The binder covers a surface of the bacillithiol system redox-active protein YtxJ, from Paenimyroides baculatum, where strands meet a helix near the end of the chain. Hydrophobic side chains lie there alongside charged ones.

Target sequence: MNWKVLENSNQIEEIKEASHNKLQLIFKHSTRCIISKMALKNFENDFLLHDVIDAYYLDLIDYRSISNEIADDFRITHQSPQILLIKDGKVVYNESHESIDANVLKEFV

The binder is a nanobody, and its starting sequence is: QVQLQESGGGTVQPGGSLKLSCSAAPELSSGLIKMGWFRQAPGQEREFVAGINFLVGATYYADSVKGRFTISRDNAMNAVYLQMNSVKAEDTAVYYCAARVYRGVGSKSGIKDYWGQGTQVTVSS

A model of the two together, with the target as the first chain:
């Protein structure tokens, strides 16, 4: 899985800008949470949309402040784990916890 | 409650042209993923005709209409058009507009398909 690492808050604006040309995905991951580890592994196994979606990984232990900024900017309640799908600077789909399923993203392409 | 409104159906001669329109109700605009057209001739199952993805811009056509029909969208409105050229007798059907919408209630339960009432297209001399 070719993750782009989200570790700097100025990347949020880069993601919004890129989302005008290509769908952007943020996976919020808690590295010490069993549910989040399982969700990440299942997502990595099932995600096949690399050509049409850029995928970012956000570590919620190291970068909680970035997660909070995302929640404020997009007006989406923070969850852990959580995926956000972004087009034209707006969240067009989100999902959290055990309901995260990479196959659902096929409905958006 | 009308969510998709079709127009433009009617009678057209073989080899002629017709343009169908479909507009989505304003409450669908924020979650709109795809819109498109299906058709159903008497005694036949409903079949896909053409579709357009609003998020990635891709267009899709059934083999039977490629090169003759063109789907397009209005940039300012939640509307799609089906330009039907070089029509054939086999194109006679009720044409249905369809939309796929995400309502933000989670996984697949948040994705719903909407259908118009249908508009008749008749190809006859």
């Amino acid at each position: 899985m070719n993750w782009k690492v989200l570790e700097n808050s100025n990347q949020i604006e880069e993601i919004k800008e890129a989302s005008h040309n290509k769908l952007q995905l943020i996976f919020k991951h808690s590295t010490r949470c069993i549910i989040s580890k399982m969700a990440l592994k299942n997502f990595e196994n099932d995600f096949l949309l690399h050509d049409v979606i850029d995928a970012y990984y956000l570590d919620l232990i190291d970068y909680r402040s970035i997660s909070n900024e995302i929640a404020d900017d997009f007006r989406i309640t923070h969850q852990s784990p959580q995926i956000l799908l972004i087009k034209d600077g707006k969240v067009v789909y989100n999902e959290s916890h055990e309901s995260i399923d990479a196959n659902v993203l096929k409905e958006f392409v | 409650q009308v969510q998709l409104q079709e127009s433009g159906g009617g009678t057209v001669q073989p080899g002629g042209s017709l343009k169908l329109s479909c507009s989505a109700a304003p409450e669908l605009s924020s979650g709109l993923i795809k819109m498109g057209w299906f058709r159903q001739a008497p005694g036949q199952e409903r079949e896909f005709v053409a579709g357009i993805n609003f998020l990635v811009g891709a267009t899709y056509y059934a083999d039977s209409v490629k090169g003759r029909f063109t789907i397009s969208r209005d940039n300012a409105m939640n509307a799609v058009y089906l330009q039907m050229n070089s029509v054939k007798a086999e194109d006679t059907a009720v044409y249905y507009c369809a939309a796929r919408v995400y309502r933000g209630v989670g996984s697949k339960s948040g994705i719903k398909d909407y259908w118009g009432q249908g508009t008749q297209v008749t190809v006859s001399s």

Residues are numbered sequentially along each chain, without an antibody numbering scheme. The structures and the binding outcomes drawn from them are all computed, and nothing is measured.

In the starting model, the binder's Ile33, Leu55, Tyr102 and Ile111 gather around target Phe108. Binder Lys34 and Asn53 hydrogen-bond to the backbone at the target's end, and binder Arg100 forms a salt bridge with target Glu107. Every mutation is in the binder, and each mutant is compared with the parent sequence, meaning the best design up to that point.

What happens on changing tyrosine 102 to tryptophan in CDR3?

Prediction: Computed binding goes down, so tyrosine stays. It rests against target Val92, Tyr93 and Phe108, whereas the mutant cannot be placed reliably on the target. The larger ring may be hard to accommodate in the loop as it stands.

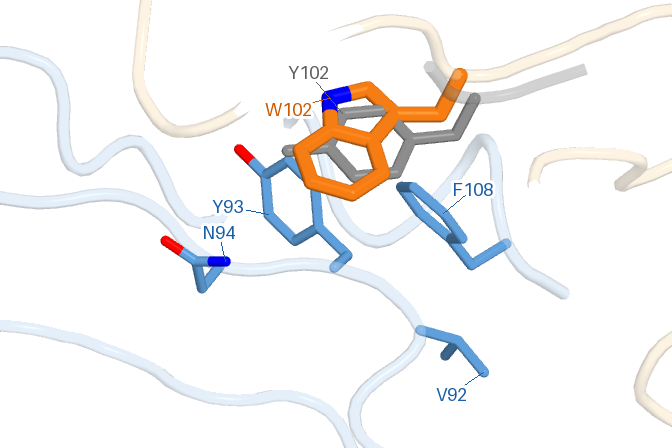
Tyrosine 102 to tryptophan, with the old side chain gray, the new one orange, and target Val92, Tyr93, Asn94 and Phe108 blue. These views use one predicted model apiece and draw its polar contacts as dashes; the description keeps to bonds found in a majority of the models.

How does glycine 57 to aspartate, in CDR2, fare?

Prediction: The mutation is predicted to be advantageous and joins the parent sequence. Glycine has no lasting contact, while aspartate forms a salt bridge with target Lys87. That charge pair probably outweighs the losses nearby, which include the hydrogen bond from binder Leu55's backbone to the same lysine.

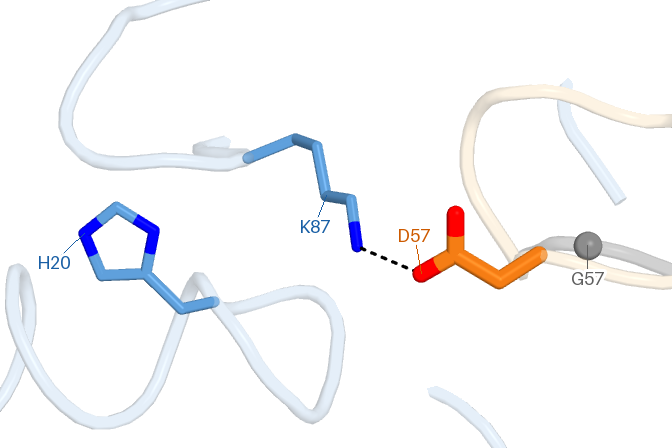
Glycine 57 to aspartate, with target His20 and Lys87.

What follows from leucine 55 to methionine in the same loop?

Prediction: Predicted binding is stronger, and methionine is carried forward. Both side chains touch target Leu23, Lys87, Val92 and Phe108, and binder Val56 loses contact with target Val109, so the contacts do not explain the gain. Flexible, unbranched methionine may settle more comfortably into this largely hydrophobic patch.

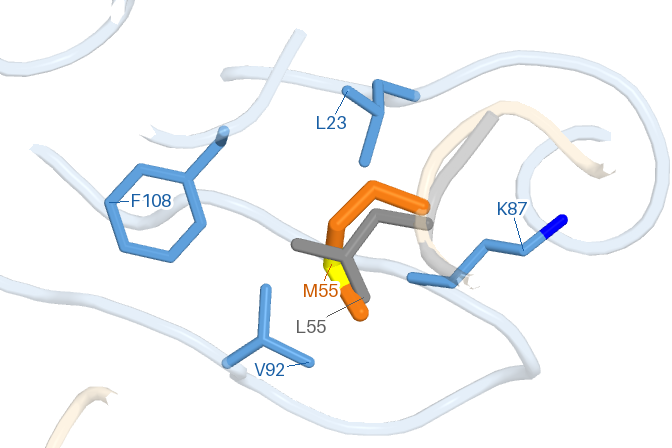
Leucine 55 to methionine, among target Leu23, Lys87, Val92 and Phe108.

What is the effect of glycine 106 to serine in CDR3?

Prediction: Computed binding is about the same, and the parent sequence stands. Glycine has no steady partner, and serine only grazes target Glu95 and Ser99. Elsewhere, binder Asn53 loses its hydrogen bond to the backbone of target Phe108.

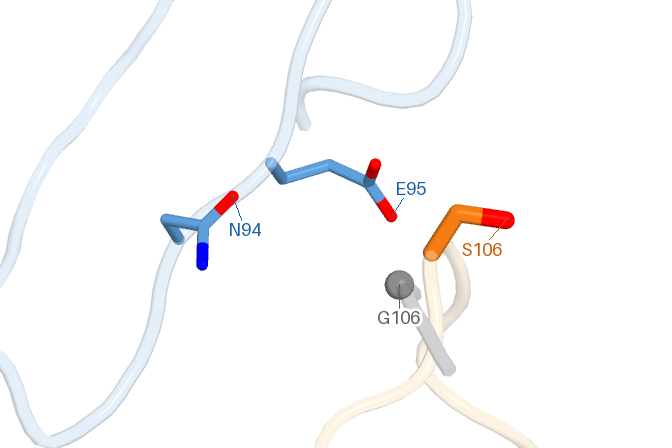
Glycine 106 to serine, near target Asn94 and Glu95.

How does the binder respond to isoleucine 33 to lysine in CDR1?

Prediction: This is predicted to be severely damaging. Isoleucine lies against target Phe108, and with lysine no dependable complex emerges. A charged side chain is probably a poor replacement for a compact hydrocarbon beside that ring.

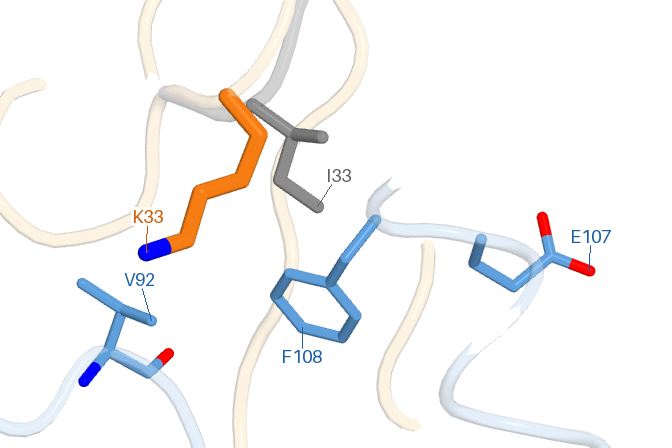
Isoleucine 33 to lysine, overlaid on the parent's pose, with target Val92, Glu107 and Phe108.

What if CDR3 takes tyrosine 102 to tryptophan, glycine 106 to serine and serine 107 to glycine together?

Prediction: Computed binding goes up, and all three enter the parent sequence. Trp102 keeps contact with target Val92 and Tyr93 but gives up Phe108. Positions 106 and 107, without steady contacts in the parent, now engage: Ser106 hydrogen-bonds to target Glu95 and Ser99, and the Gly107 backbone bonds to Glu95.

In earlier single mutants, tryptophan is unfavorable and serine neutral. Glycine may let the loop bend to suit them, but it is never tested alone, so the credit belongs to the combination.

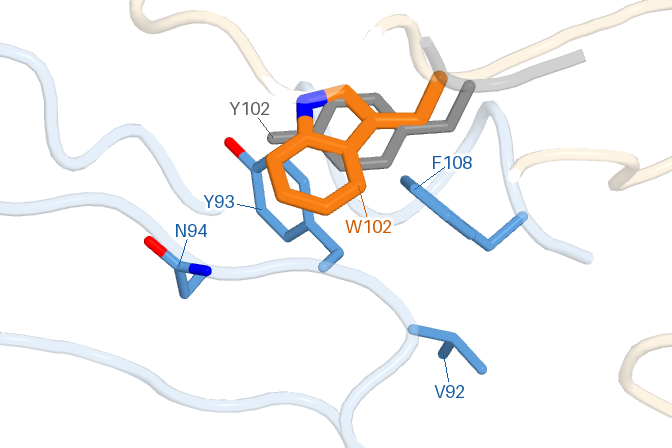
Tyrosine 102 to tryptophan in the triple mutant, with target Val92, Tyr93, Asn94 and Phe108.

What does arginine 100 to asparagine do in CDR3?

Prediction: Predicted binding is much weaker. Arginine lies along target Glu107 and forms a salt bridge with it, while the short, neutral asparagine scarcely reaches it. Binder Lys34 and Asn53 also lose hydrogen bonds to the backbone of target Val109 and Phe108, respectively, suggesting that arginine helps hold this area in register.

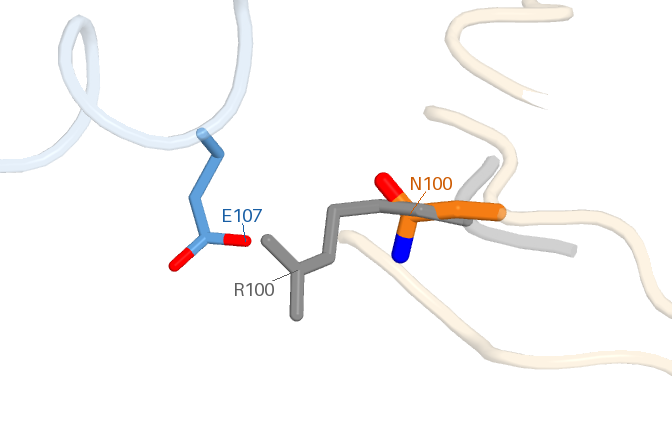
Arginine 100 to asparagine, beside target Glu107.

What comes of combining valine 56 to leucine and aspartate 57 to glutamate in CDR2 with serine 106 to threonine in CDR3?

Prediction: The combination is predicted to be damaging. Leu56 meets target Val52 and Val109, where valine makes only faint contact with the target. Glu57 preserves the salt bridge to target Lys87 but approaches the like charge of target Asp88. Thr106 loses serine's hydrogen bonds to target Glu95 and Ser99. Repulsion and lost bonds may outweigh the added packing, though their effects cannot be separated.

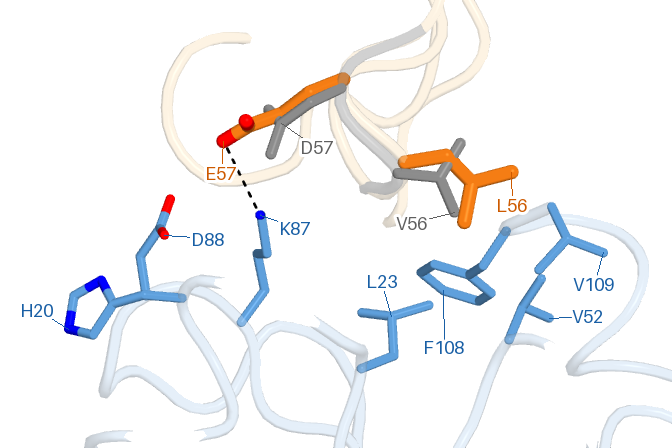
Aspartate 57 to glutamate and valine 56 to leucine, with target residues including Val52, Lys87, Asp88 and Val109.

How does valine 56 to aspartate fare by itself?

Prediction: Computed binding falls steeply. Valine only brushes target Leu23 and Val109, yet the mutant has no reliable placement. A carboxylate near those hydrophobic residues, and next to the binder's own Asp57, is plausibly costly even where direct contact is light.

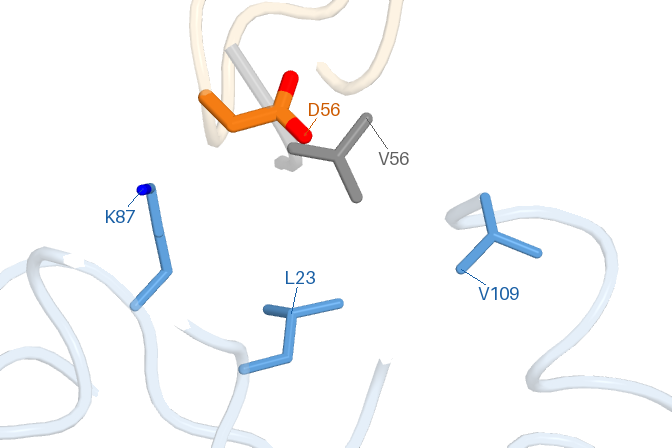
Valine 56 to aspartate, overlaid on the parent's pose, with target Leu23, Lys87 and Val109.

What happens with methionine 55 to tyrosine in CDR2?

Prediction: The mutant's predicted binding is far weaker. Tyrosine retains methionine's contacts with target Leu23, Val92 and Phe108, adds Leu85, and hydrogen-bonds to the Val92 backbone. These contacts do not account for the drop. A rigid ring may strain a site that accepts leucine and prefers methionine.

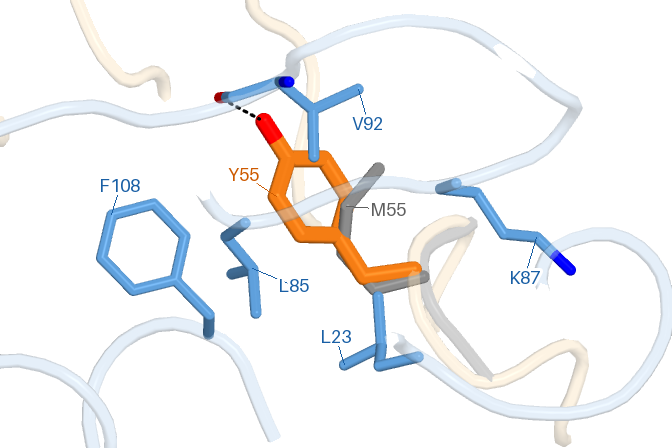
Methionine 55 to tyrosine, among target Leu23, Leu85, Lys87, Val92 and Phe108.

What results from isoleucine 111 to tryptophan in CDR3?

Prediction: It is predicted to be highly damaging. Isoleucine sits against target Glu107 and Phe108. Tryptophan touches and hydrogen-bonds to Glu107 but leaves Phe108, and binder Ser106 loses its bond to target Glu95. The bulky indole probably cannot fit where isoleucine does.

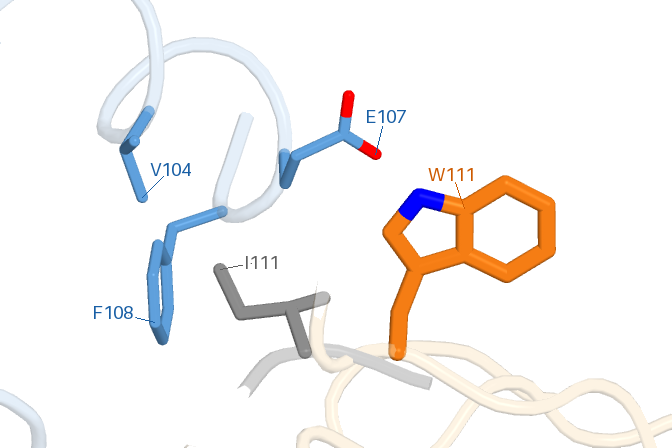
Isoleucine 111 to tryptophan, with target Val104, Glu107 and Phe108.

How does glycine 107 to lysine, also in CDR3, affect the design?

Prediction: Computed binding goes down. Lysine might seem a natural partner for target Glu95, but it hardly touches it, and the hydrogen bonds to Glu95 from the binder's position 107 backbone and Ser106 disappear. Those bonds may depend on a loop shape that glycine adopts more easily.

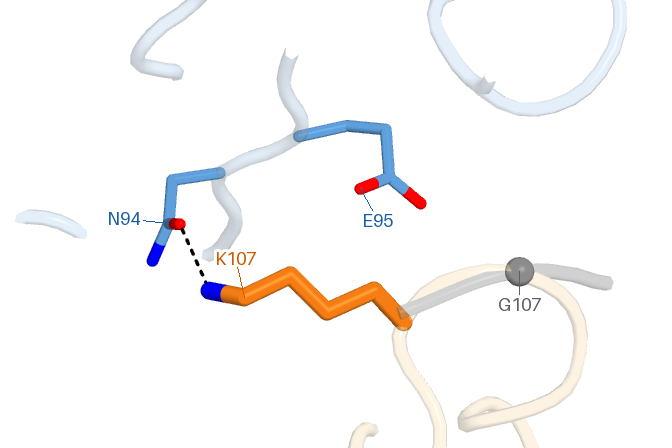
Glycine 107 to lysine, near target Asn94 and Glu95.

What about lysine 34 to tyrosine in CDR1, together with arginine 100 to phenylalanine and serine 106 to arginine in CDR3?

Prediction: Predicted binding is much weaker. In the parent, these residues bond to the target's Val109 backbone, pair with its Glu107, and bond to its Glu95 and Ser99, respectively. The mutant's position on the target is uncertain. Replacing so much polar anchoring is a likely cause, but no single mutation can be blamed.

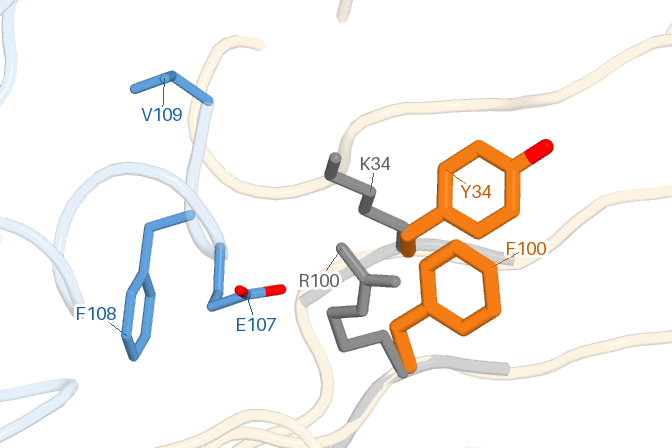
Arginine 100 to phenylalanine and lysine 34 to tyrosine, overlaid on the parent's pose, with target Glu107, Phe108 and Val109.

What is the outcome of phenylalanine 54 to tryptophan in CDR2?

Prediction: The swap is predicted to be tolerated, with essentially no change, and is not kept. Either ring merely skims target Lys87, so the extra bulk probably lies outside the interface.

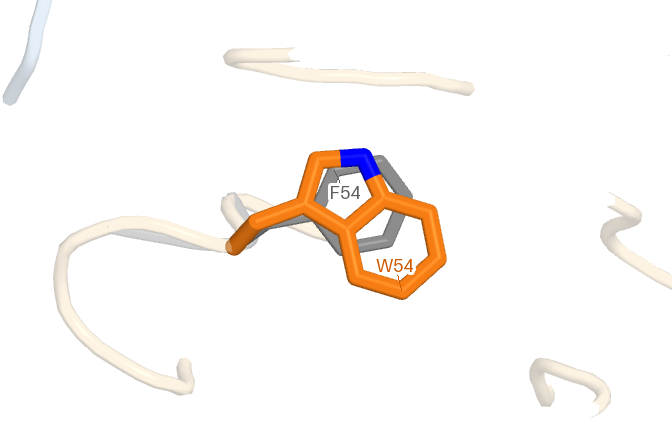
Phenylalanine 54 to tryptophan, with no target residue near enough to be drawn.

How does isoleucine 111 to phenylalanine compare with the parent sequence?

Prediction: Its predicted binding is weaker. The ring keeps target Glu107 and Phe108 and also reaches Tyr93 and Val104, so contacts alone do not explain the decline. Its shape may fit less well, while its hold on Phe108 may be why it costs less than tryptophan.

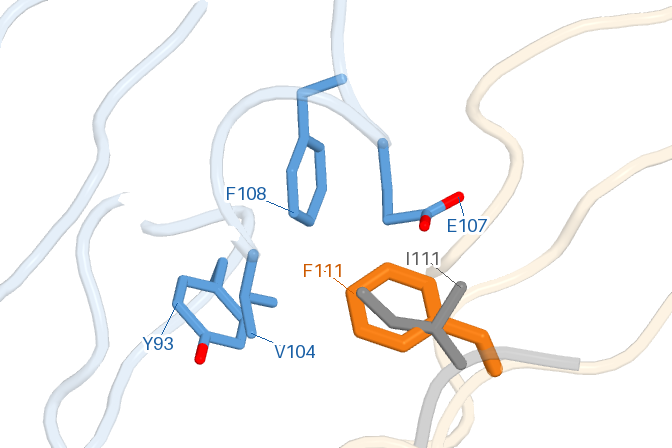
Isoleucine 111 to phenylalanine, with target Tyr93, Val104, Glu107 and Phe108.

What does isoleucine 111 to glutamine do?

Prediction: Computed binding drops sharply. The mutant yields no trustworthy arrangement of the complex. A polar amide is presumably ill suited to the spot where isoleucine meets target Glu107 and Phe108.

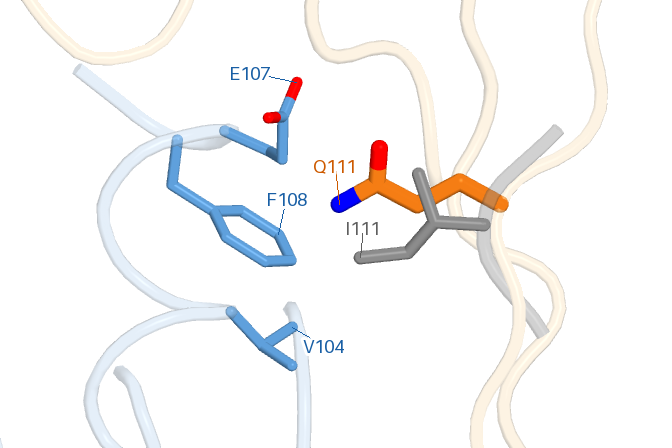
Isoleucine 111 to glutamine, with target Val104, Glu107 and Phe108.

Back in CDR1, what follows from isoleucine 33 to threonine?

Prediction: Threonine is predicted to be very damaging. It branches like isoleucine but is smaller and polar, and the mutant cannot be positioned with confidence. As with lysine, the likely cost is the loss of hydrophobic contact with target Phe108.

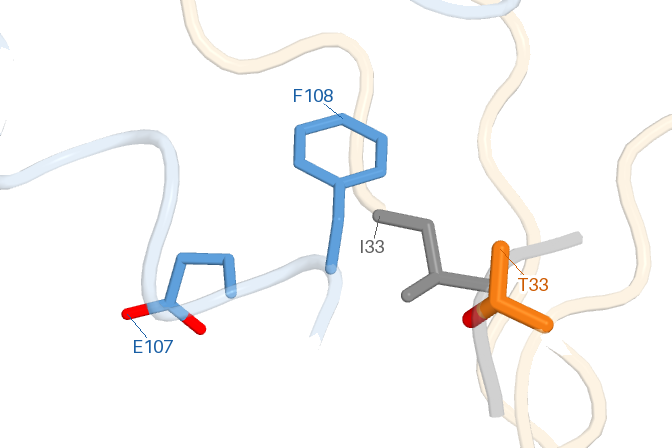
Isoleucine 33 to threonine, near target Glu107 and Phe108.

What happens on changing isoleucine 111 to aspartate?

Prediction: Predicted binding is far weaker. No convincing complex is modelled. In isoleucine's place, aspartate would set a negative charge beside target Glu107 and take hydrocarbon away from Phe108, and both effects probably hurt.

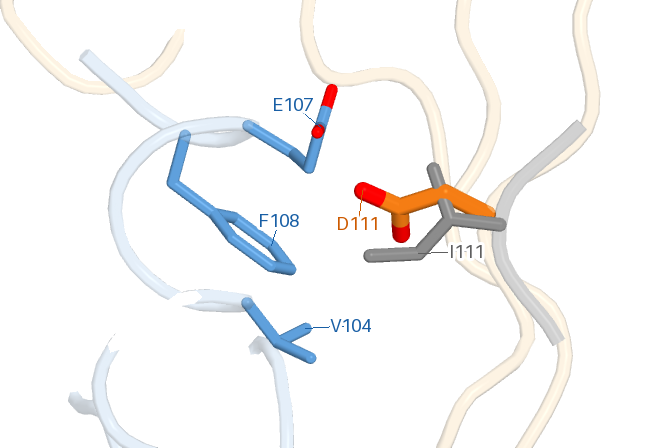
Isoleucine 111 to aspartate, overlaid on the parent's pose, with target Val104, Glu107 and Phe108.

How does isoleucine 111 to threonine fare?

Prediction: Computed binding goes down a long way. Threonine still touches target Glu107 but no longer Phe108. Binder Asn53 loses its bond to the Phe108 backbone, and binder Trp102 trades target Val92 for Val104 and Phe108. Branching alone seems insufficient without isoleucine's nonpolar reach.

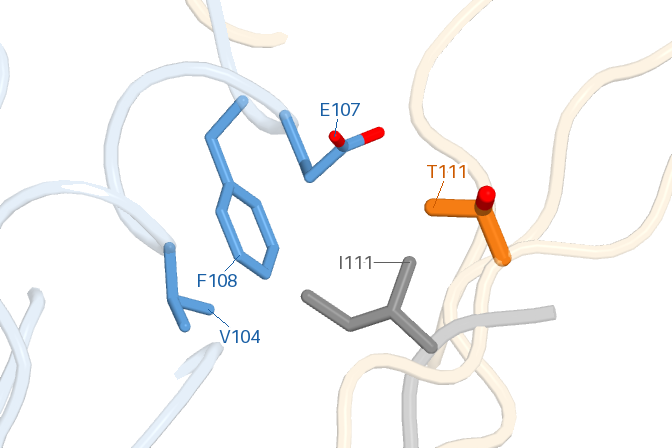
Isoleucine 111 to threonine, with target Val104, Glu107 and Phe108.

The best design carries leucine 55 to methionine, glycine 57 to aspartate, tyrosine 102 to tryptophan, glycine 106 to serine and serine 107 to glycine. Its predicted binding is much stronger than that of the starting nanobody, and its interface is modelled with confidence.

Final sequence: QVQLQESGGGTVQPGGSLKLSCSAAPELSSGLIKMGWFRQAPGQEREFVAGINFMVDATYYADSVKGRFTISRDNAMNAVYLQMNSVKAEDTAVYYCAARVWRGVSGKSGIKDYWGQGTQVTVSS

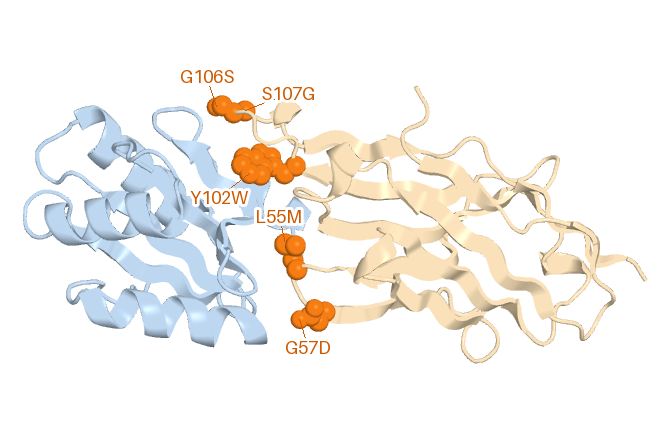
The whole final complex, with the target pale blue, the binder pale orange, and side chains that differ from the start as orange spheres.

The predictions favor a binder that surrounds target Phe108 with well-fitted, nonaromatic hydrophobic side chains: isoleucine at 33 and 111, and methionine at 55, which also meets target Leu23 and Val92. Around that core they favor complementary charges, with binder Asp57 facing target Lys87 and binder Arg100 facing target Glu107. Binder Lys34 and Asn53 hydrogen-bond to the target's terminal backbone, though neither is tested alone. Along the target's stretch from Val92 to Ser99, binder Trp102, Ser106 and Gly107 are favored as a set, supplying an aromatic face, a small hydroxyl group and a flexible backbone.

The changes to avoid in the binder, by these predictions, are polar or charged residues at 33 and 111, aromatic rings at 55 and 111, a negative charge at 56, loss of arginine at 100, and lysine at 107. Extra contacts alone are a poor guide, since larger side chains in the core can touch more of the target while computed binding falls.